# A nanobody interface with a cyanobacterial DUF4277 protein

The target was a DUF4277 domain-containing protein from Cyanophyceae, possibly represented here by a single domain. The site was a largely helical, hydrophobic surface, and the binder was a 118-residue nanobody, numbered sequentially rather than by an antibody scheme. All structures and shifts in binding came from computation, not experiment.

Target sequence: MAHLPQQIISERIDDVVLLLEVMKKMGLPEILNQYLPRHWKQEGLDWGWVACIWLSYIISQGDHRKVRVREWVEQRHYTIEQVCGIKIRETDFTDDRLGILLKRLSKPETWK

Starting design, the initial running best: QVQLQESGGGLVQPGGSLRLSCAASGSTDSILLIGWYRQVPGKERELVATILPNGITYFADSARGRFTISRGNAKNTVYLQMNNLKPEDTAVYYCWSASIYDGLSATWGQGTQVTVSS

Predicted complex (target, then binder):
């Protein structure tokens, strides 16, 4: 019987934990939700959290491509949920969901 | 479209102080977060400090109580005041910024070396 040492697991995700903790403590997801309300029929993660988690990916990895963020989140699914106190669904970081977010972020009216 | 220029690094003795500056230019109105990373050769980057537009700040445990982060008068410059420096603070310090107004993006500067040695 063998299992990974707790130190190794923590070391692989320390940047993510730190960034997400910072964003949570600053109230950033809640601020962004005010500008990015969910449609009443939409299920899944609030847009503020999708944005913050995606931004943490960009900062941590230096990679802006949305095609890699879904895989990155899957590898850290449990840790992100525990740090943020949220539930991540399989569909929260699909290409379609990420594309919708980018489109909304790019419109000036979003920020009025 | 944001460019970052760090300055203020150098050689200092243990217990000393340095003030790092990060000057932002370009689409600076789009900056949501700005802060500092550091990287020790052979190790992964470590978040040191960050500041929100509303003034809320965060510090890594290794920096808490010794470092402060602040903005200049024009809000396009961010300072990292480092006091009571230790040899383990030796690293390349990078300013970074993140924006979401024109899409999700992050930018890093070229880095400034801080060396703490007797």
């Amino acid at each position: 019987m063998a299992h990974l040492p707790q130190q190794i697991i923590s070391e692989r995700i320390d940047d993510v934990v730190l960034l997400l903790e910072v964003m949570k403590k600053m109230g950033l997801p809640e601020i962004l939700n005010q500008y990015l309300p969910r449609h009443w029929k939409q299920e899944g993660l609030d847009w503020g959290w999708v944005a913050c988690i995606w931004l943490s990916y960009i900062i941590s990895q230096g990679d802006h491509r949305k095609v890699r963020v879904r895989e990155w989140v899957e590898q850290r699914h449990y840790t992100i949920e525990q740090v943020c106190g949220i539930k991540i669904r399989e569909t929260d970081f699909t290409d379609d969901r990420l594309g919708i977010l980018l489109k909304r972020l790019s419109k000036p009216e979003t920020w009025k | 479209q944001v460019q970052l220029q760090e300055s203020g690094g150098g050689l200092v003795q243990p217990g000393g102080s340095l003030r790092l500056s990060c000057a932002a230019s370009g689409s600076t109105d789009s900056i949501l977060l700005i802060g500092w990373y550091r990287q020790v050769p052979g190790k992964e980057r470590e978040l040191v400090a960050t500041i929100l537009p509303n003034g809320i700040t965060y510090f890594a445990d290794s920096a808490r109580g010794r470092f402060t982060i602040s903005r200049g008068n024009a809000k396009n410059t961010v300072y990292l005041q480092m006091n009571n420096l230790k040899p383990e603070d030796t690293a390349v310090y990078y300013c970074w910024s993140a924006s979401i107004y024109d899409g999700l993006s992050a930018t890093w500067g070229q880095g400034t070396q801080v060396t703490v040695s007797s």

## CDR2, CDR3 and their neighbours

The first variant, p.Tyr58Phe in CDR2 with p.Ala98Tyr in CDR3, gave a predicted loss. Tyr58 had rested on target Val22 and Met26, and Ala98 on target Leu55, but the variant could not be placed reliably. Either the missing hydroxyl or the added bulk could have been responsible.

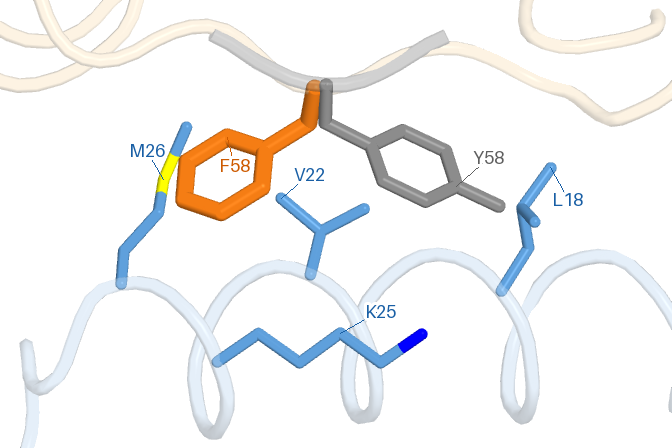
The p.Tyr58Phe change on the earlier pose, near target Leu18, Val22, Lys25 and Met26, with the old side chain gray, the new orange and target residues blue. Here and below, any dashes link polar atoms that lie close in one sampled model; the text goes by what most predictions agree on, which may be fewer bonds.

With p.Ile56Tyr in CDR2, predicted affinity was essentially unchanged. Isoleucine had packed against target Met26, whereas tyrosine only grazed it, suggesting that this contact mattered little.

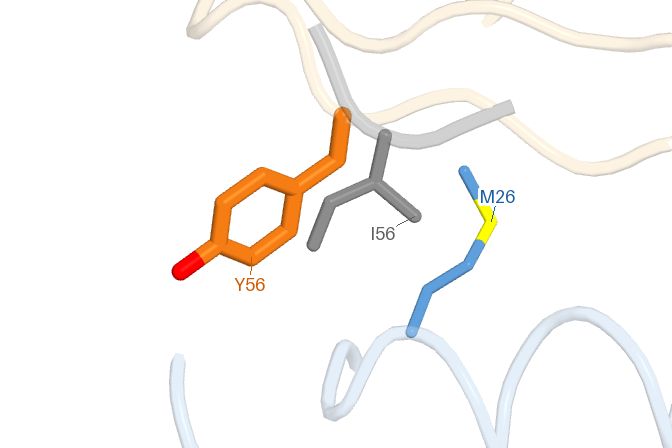
The p.Ile56Tyr change beside target Met26.

The CDR3 change p.Asp102Pro produced a large predicted gain and became the running best. Aspartate had just brushed target Leu105; proline formed a backbone-to-backbone hydrogen bond with target Ser106, and framework Arg45 gained one to the backbone of target Ile59. Proline may have stiffened the loop in a suitable shape while removing a charge near nonpolar residues.

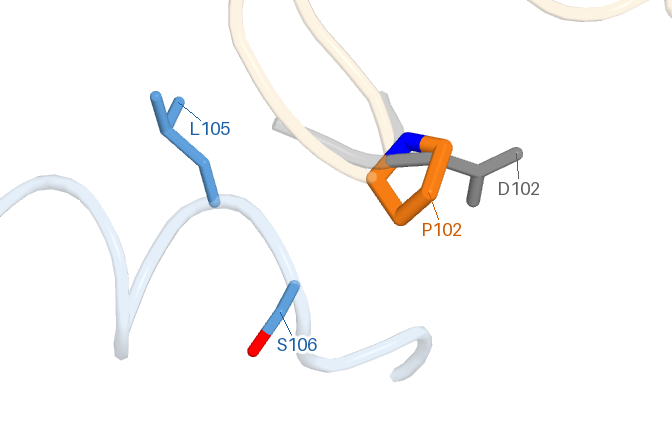
The p.Asp102Pro change with target Leu105 and Ser106.

Combining p.Thr50Tyr in CDR2 with p.Ala106Ile in CDR3 lowered predicted affinity sharply. The original small side chains had lain against target Val22 and Ile59, respectively. No dependable pose emerged, perhaps because one or both replacements were too large.

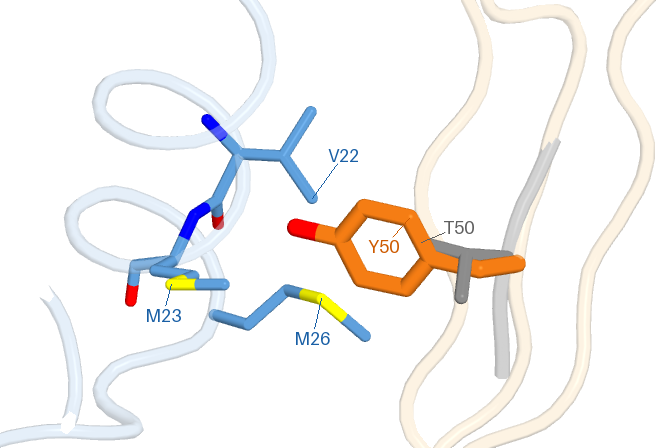
The p.Thr50Tyr change on the earlier pose, near target Val22, Met23 and Met26.

A large predicted loss followed p.Leu33Ile in CDR1 with p.Tyr101Glu in CDR3. Leu33 had contacted target Met26, and Tyr101 target Trp111; the variant's placement was uncertain. Glutamate is a poor substitute for a ring against tryptophan, although isoleucine's different branching may also have contributed.

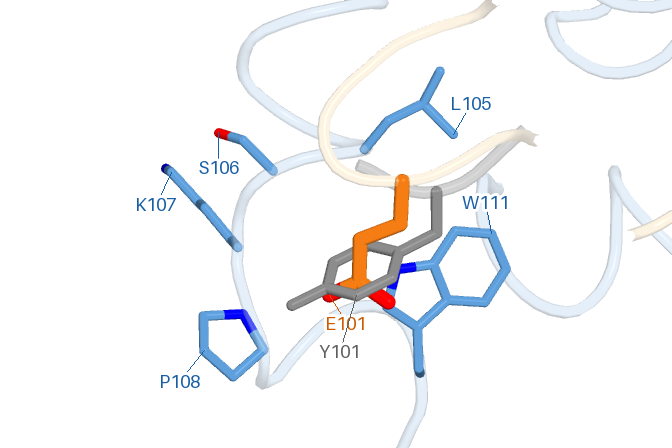
The p.Tyr101Glu change near target Leu105 to Pro108 and Trp111.

The CDR3 pair p.Ile100Ser and p.Pro102Ser scored far below the running best in the prediction. Ile100 had bridged target Leu32, Leu105 and Trp111, while Pro102 bonded to target Ser106. The serines yielded no credible pose, plausibly through lost hydrophobic packing, greater flexibility or both.

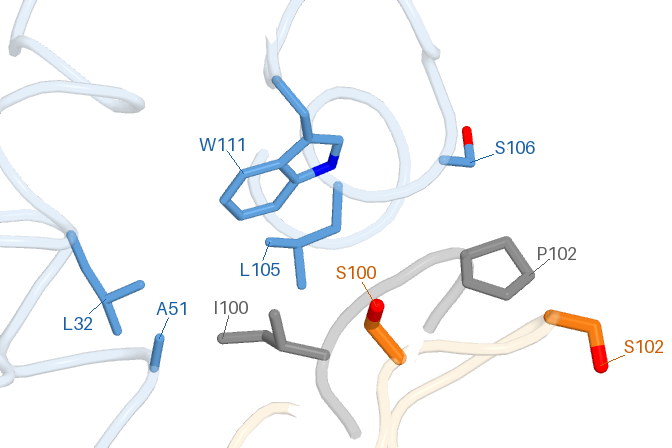
The p.Ile100Ser and p.Pro102Ser changes on the earlier pose, near target Leu32, Ala51, Leu105, Ser106 and Trp111.

Predicted affinity held roughly level with p.Trp96Tyr and p.Tyr101Phe, both in CDR3. Position 96 kept target Ile59 but lost target Leu19, and Phe101 still met target Trp111, so the Tyr101 hydroxyl appeared dispensable. Binder Leu32 also reached target Met26, and framework Tyr37 hydrogen-bonded to target Asp15. The running best was retained.

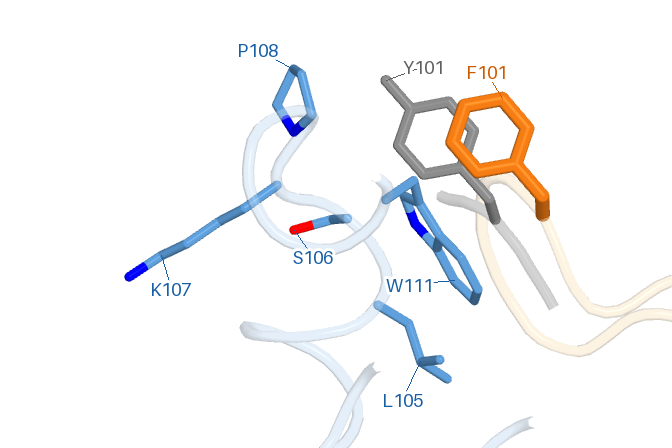
The p.Tyr101Phe change near target Leu105 to Pro108 and Trp111.

## The surface around target Val22 and Met26

In CDR1, p.Leu32Phe lowered predicted affinity. The ring kept leucine's contact with target Leu28 and added target Met26, and the bond from binder Tyr37 to target Asp15 appeared again. These added contacts did not explain the loss.

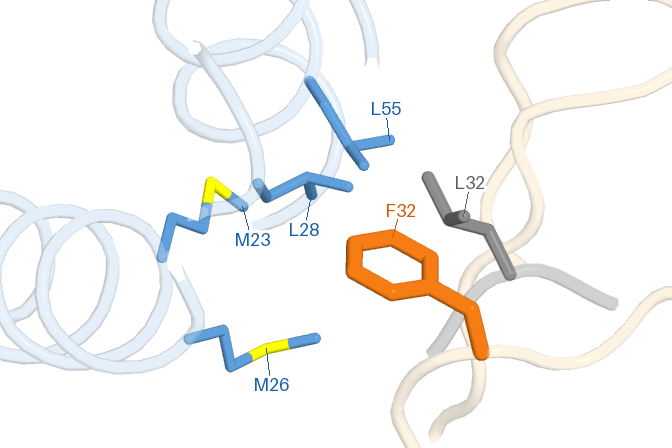
The p.Leu32Phe change among target Met23, Met26, Leu28 and Leu55.

The CDR2 change p.Ile56Gly brought no clear predicted gain or loss and was not kept. Neither residue touched the target consistently in this comparison, as would be expected at a peripheral position. A new salt bridge between framework Glu44 and target Arg12 brought no evident benefit.

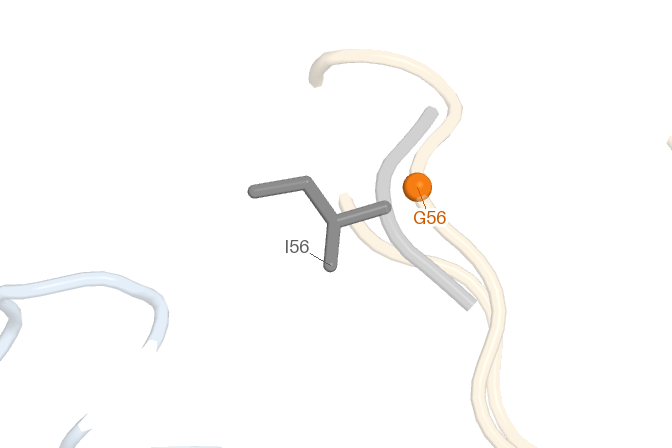
The p.Ile56Gly change, with the old binder laid onto the new pose and no target residue near enough to draw.

Predicted affinity was higher with p.Thr50Leu in CDR2, which became the running best. Both residues packed against target Val22, but leucine's wholly nonpolar side chain probably suited it better. Binder Leu32 reached target Met26, and framework Tyr37 and Leu47 engaged target Asp15. The Tyr37 hydrogen bond had appeared before without a gain, making it an unlikely sole cause.

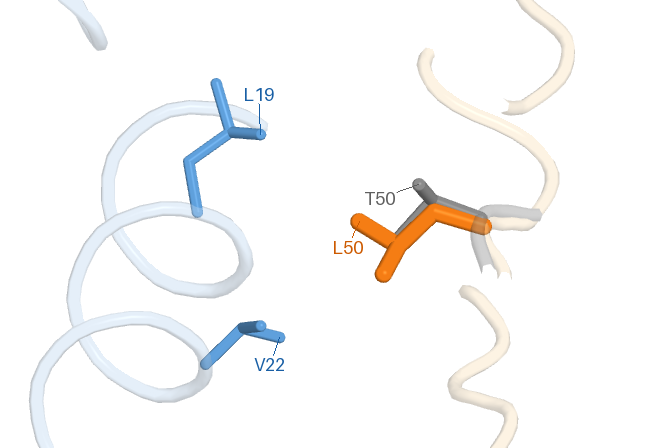
The p.Thr50Leu change near target Leu19 and Val22, with the old binder laid onto the new pose.

Also in CDR2, p.Tyr58Ile caused a large predicted loss. Tyrosine had spanned target Val22 and Lys25, whereas isoleucine reached only Val22. Binder Arg45 lost its hydrogen bonds to the backbone of target Ile59 and Ser60, and binder Leu47 left target Asp15. The longer aromatic side chain may therefore have helped seat the neighbouring framework.

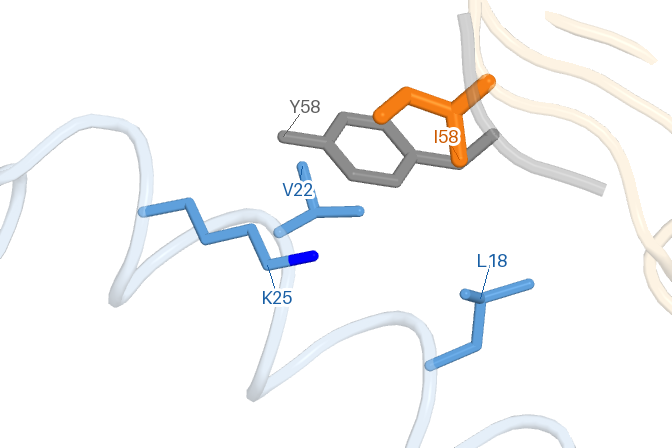
The p.Tyr58Ile change with target Leu18, Val22 and Lys25.

The variant carrying p.Leu52Met in CDR2 and p.Trp96Leu in CDR3 scored above the running best in the prediction and replaced it. Position 52 stayed on target Met26, while position 96 kept target Ile59 and gave up target Leu19. The pose shifted: binder Leu32 traded target Met26 for target Leu32, and binder Leu33 gained target Leu28. Binder Tyr37 lost target Asp15 and Ile59, and binder Glu44 came close to the like-charged Asp15. Better hydrophobic seating may have outweighed these costs, but neither change could be credited alone.

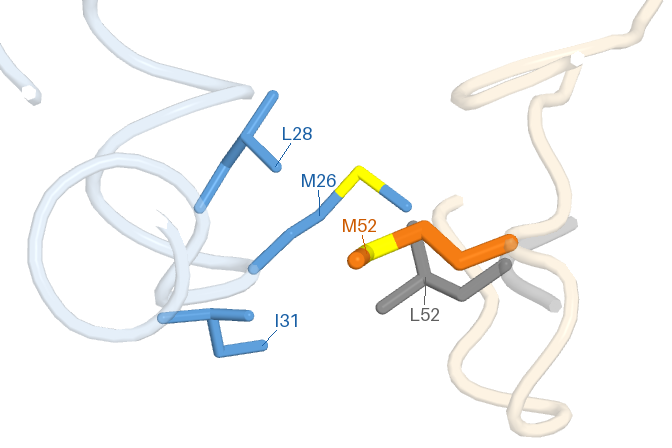
The p.Leu52Met change near target Met26, Leu28 and Ile31, with the old binder laid onto the new pose.

Together, p.Leu33Phe in CDR1 and p.Thr57Trp in CDR2 gave a predicted gain and were carried forward. Leu33 had contacted target Met26 and Leu28; Phe33 reached Met23, Leu28, Leu55 and Ile59. Binder Leu47 gained packing on target Leu18 and Leu19, and binder Leu50 on Val22. Position 57 only skimmed target Met26 before and after, so the ring filling a hydrophobic hollow at 33 was the likelier contributor, though it was not tested alone.

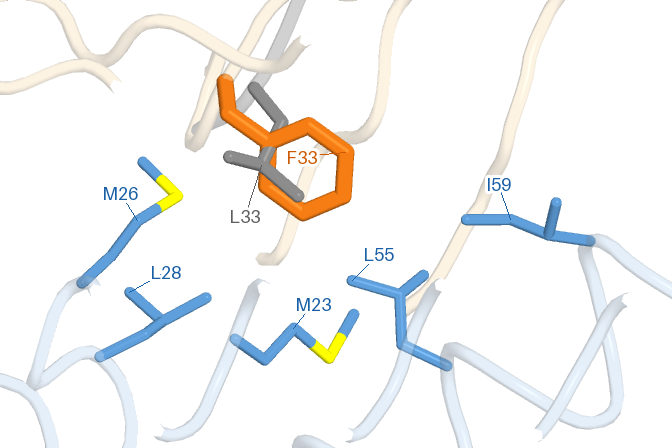
The p.Leu33Phe change among target Met23, Met26, Leu28, Leu55 and Ile59.

## CDR3 and the target's C-terminal half

Predicted affinity was lower with p.Ile56His in CDR2 and p.Pro102Leu in CDR3. Histidine hydrogen-bonded to the backbone of target Met26, which isoleucine had scarcely touched. Leu102 still packed on target Ser106, but its backbone bond moved from Ser106 to Leu105. Binder Leu47, Met52 and Tyr101 lost target Leu19, Ile31 and Ser106, respectively. Given the earlier tolerance at 56, removing proline was the more plausible cause.

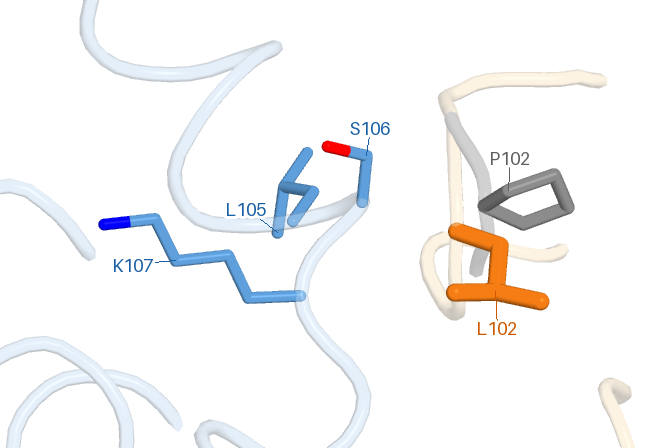
The p.Pro102Leu change with target Leu105, Ser106 and Lys107.

The CDR3 change p.Leu104Trp led to a large predicted loss. Tryptophan kept leucine's contacts with target Trp54, Ile58 and Leu105 and added Ala51 and Leu55. However, binder Ile100 lost target Leu32, Tyr101 lost target Trp111, and Pro102 lost its bond to target Ser106. The bulky ring apparently displaced the rest of the loop.

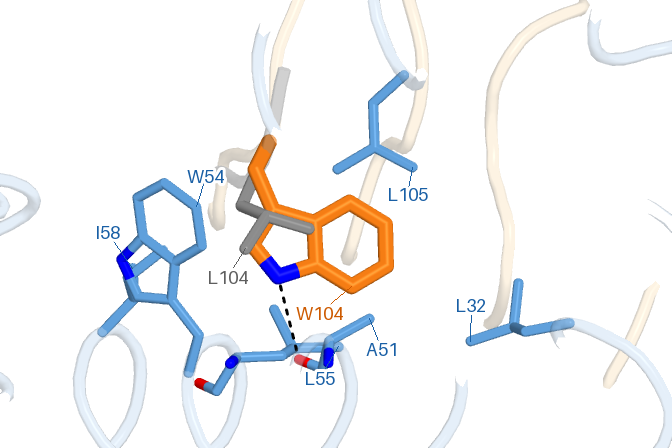
The p.Leu104Trp change among target Leu32, Ala51, Trp54, Leu55, Ile58 and Leu105.

With p.Leu96Ala and p.Ala106Ser in CDR3, predicted affinity fell far below the running best. Alanine did not maintain leucine's contact with target Ile59, while position 106 remained at the fringe of target Ile58 and Ile59. The pose moved, separating binder Phe33 from target Leu28 and Leu55, and binder Leu47 from target Leu19. A cavity at 96 was a plausible cause, though serine's polarity could have contributed.

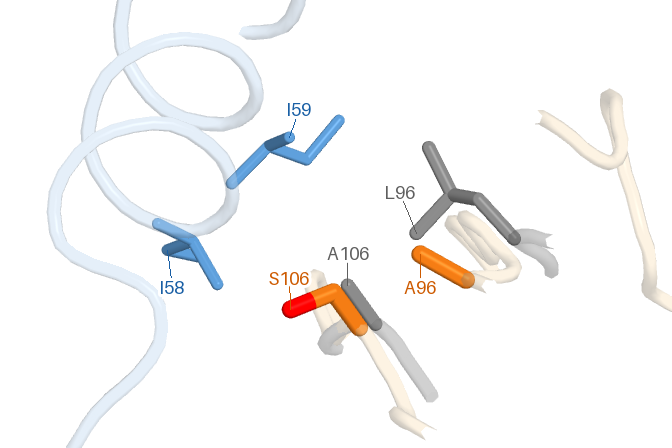
The p.Leu96Ala and p.Ala106Ser changes near target Ile58 and Ile59.

The CDR3 pair p.Leu96Ile and p.Tyr101Glu gave a predicted loss. Isoleucine preserved packing on target Ile59, but glutamate held none of tyrosine's contacts with target Ser106, Pro108 and Trp111. Despite some new packing elsewhere, binder Leu32 left target Leu28, Ile100 left target Leu32, and the Pro102 backbone bond disappeared. Both Glu101 variants thus pointed to a preference for a ring, although neither isolated it.

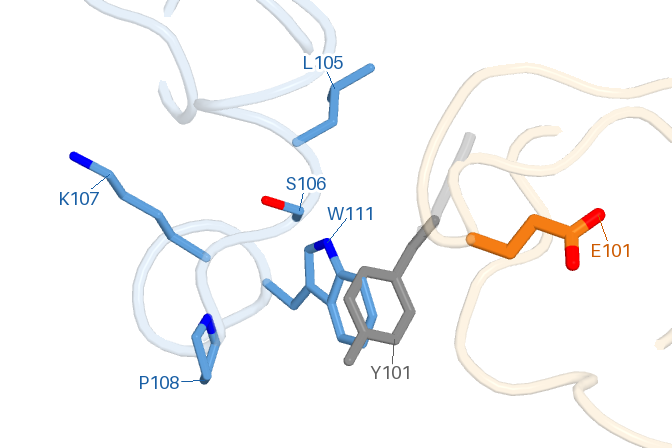
The p.Tyr101Glu change near target Leu105 to Pro108 and Trp111.

Pairing p.Gly103Met with p.Leu104Tyr in CDR3 lowered predicted affinity. Glycine had grazed target Leu105, and methionine found no stable partner. Tyr104 kept leucine's contacts, added target Leu55 and Leu102, and hydrogen-bonded to the backbone of target Ala51. Binder Ile100 gained target Leu55, but Pro102 lost both its bond and its packing with target Ser106. The larger residue at 104, the loss of glycine's flexibility, or both may have distorted the loop.

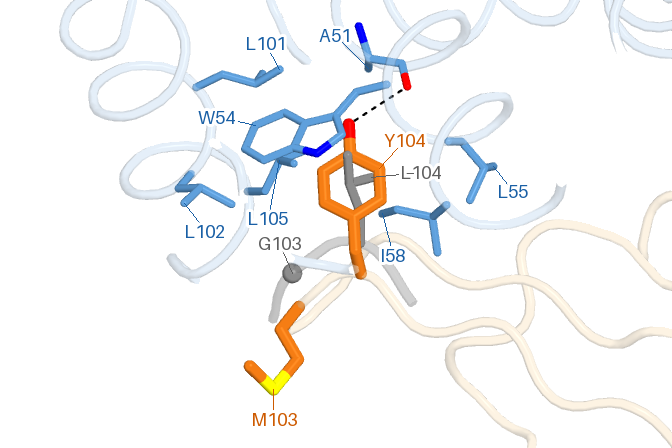
The p.Gly103Met and p.Leu104Tyr changes near target Ala51, Trp54, Leu55, Ile58, Leu101, Leu102 and Leu105.

## The interface as a whole

The best design overall carried p.Leu33Phe, p.Thr50Leu, p.Leu52Met, p.Thr57Trp, p.Trp96Leu and p.Asp102Pro. Its predicted affinity was far higher than that of the starting design, and its interface was modelled with confidence.

Final design: QVQLQESGGGLVQPGGSLRLSCAASGSTDSILFIGWYRQVPGKERELVALIMPNGIWYFADSARGRFTISRGNAKNTVYLQMNNLKPEDTAVYYCLSASIYPGLSATWGQGTQVTVSS

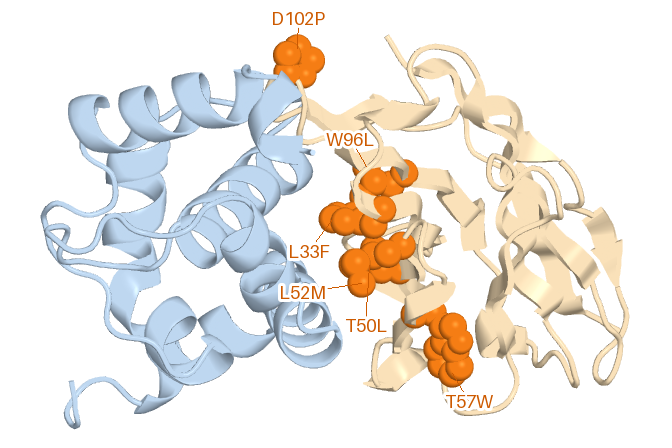
The final complex, with the target pale blue, the binder pale orange and side chains that differ from the start as orange spheres.

The predictions favored a closely fitted hydrophobic binder surface. Around target Val22 and Met26, this meant leucine at binder position 50, methionine at 52 and tyrosine at 58, with framework Leu47 alongside. In CDR1, they favored leucine at 32 against target Leu28 and phenylalanine at 33 between target Met23, Leu28, Leu55 and Ile59. Position 56 tolerated very different residues.

In CDR3, the favored pattern was a sizeable hydrophobic residue at 96 against target Ile59, isoleucine at 100 and an aromatic ring at 101 against target Trp111, proline at 102 beside target Ser106, and leucine at 104 against target Trp54, Ile58 and Leu105. Several of these preferences rested on paired changes. The predictions argued against large rings at 32, 50 or 104, shortening 58 or 96, and polar or charged replacements at 100 to 102. Extra local contacts did not compensate when CDR3 lost its hold on target Ser106.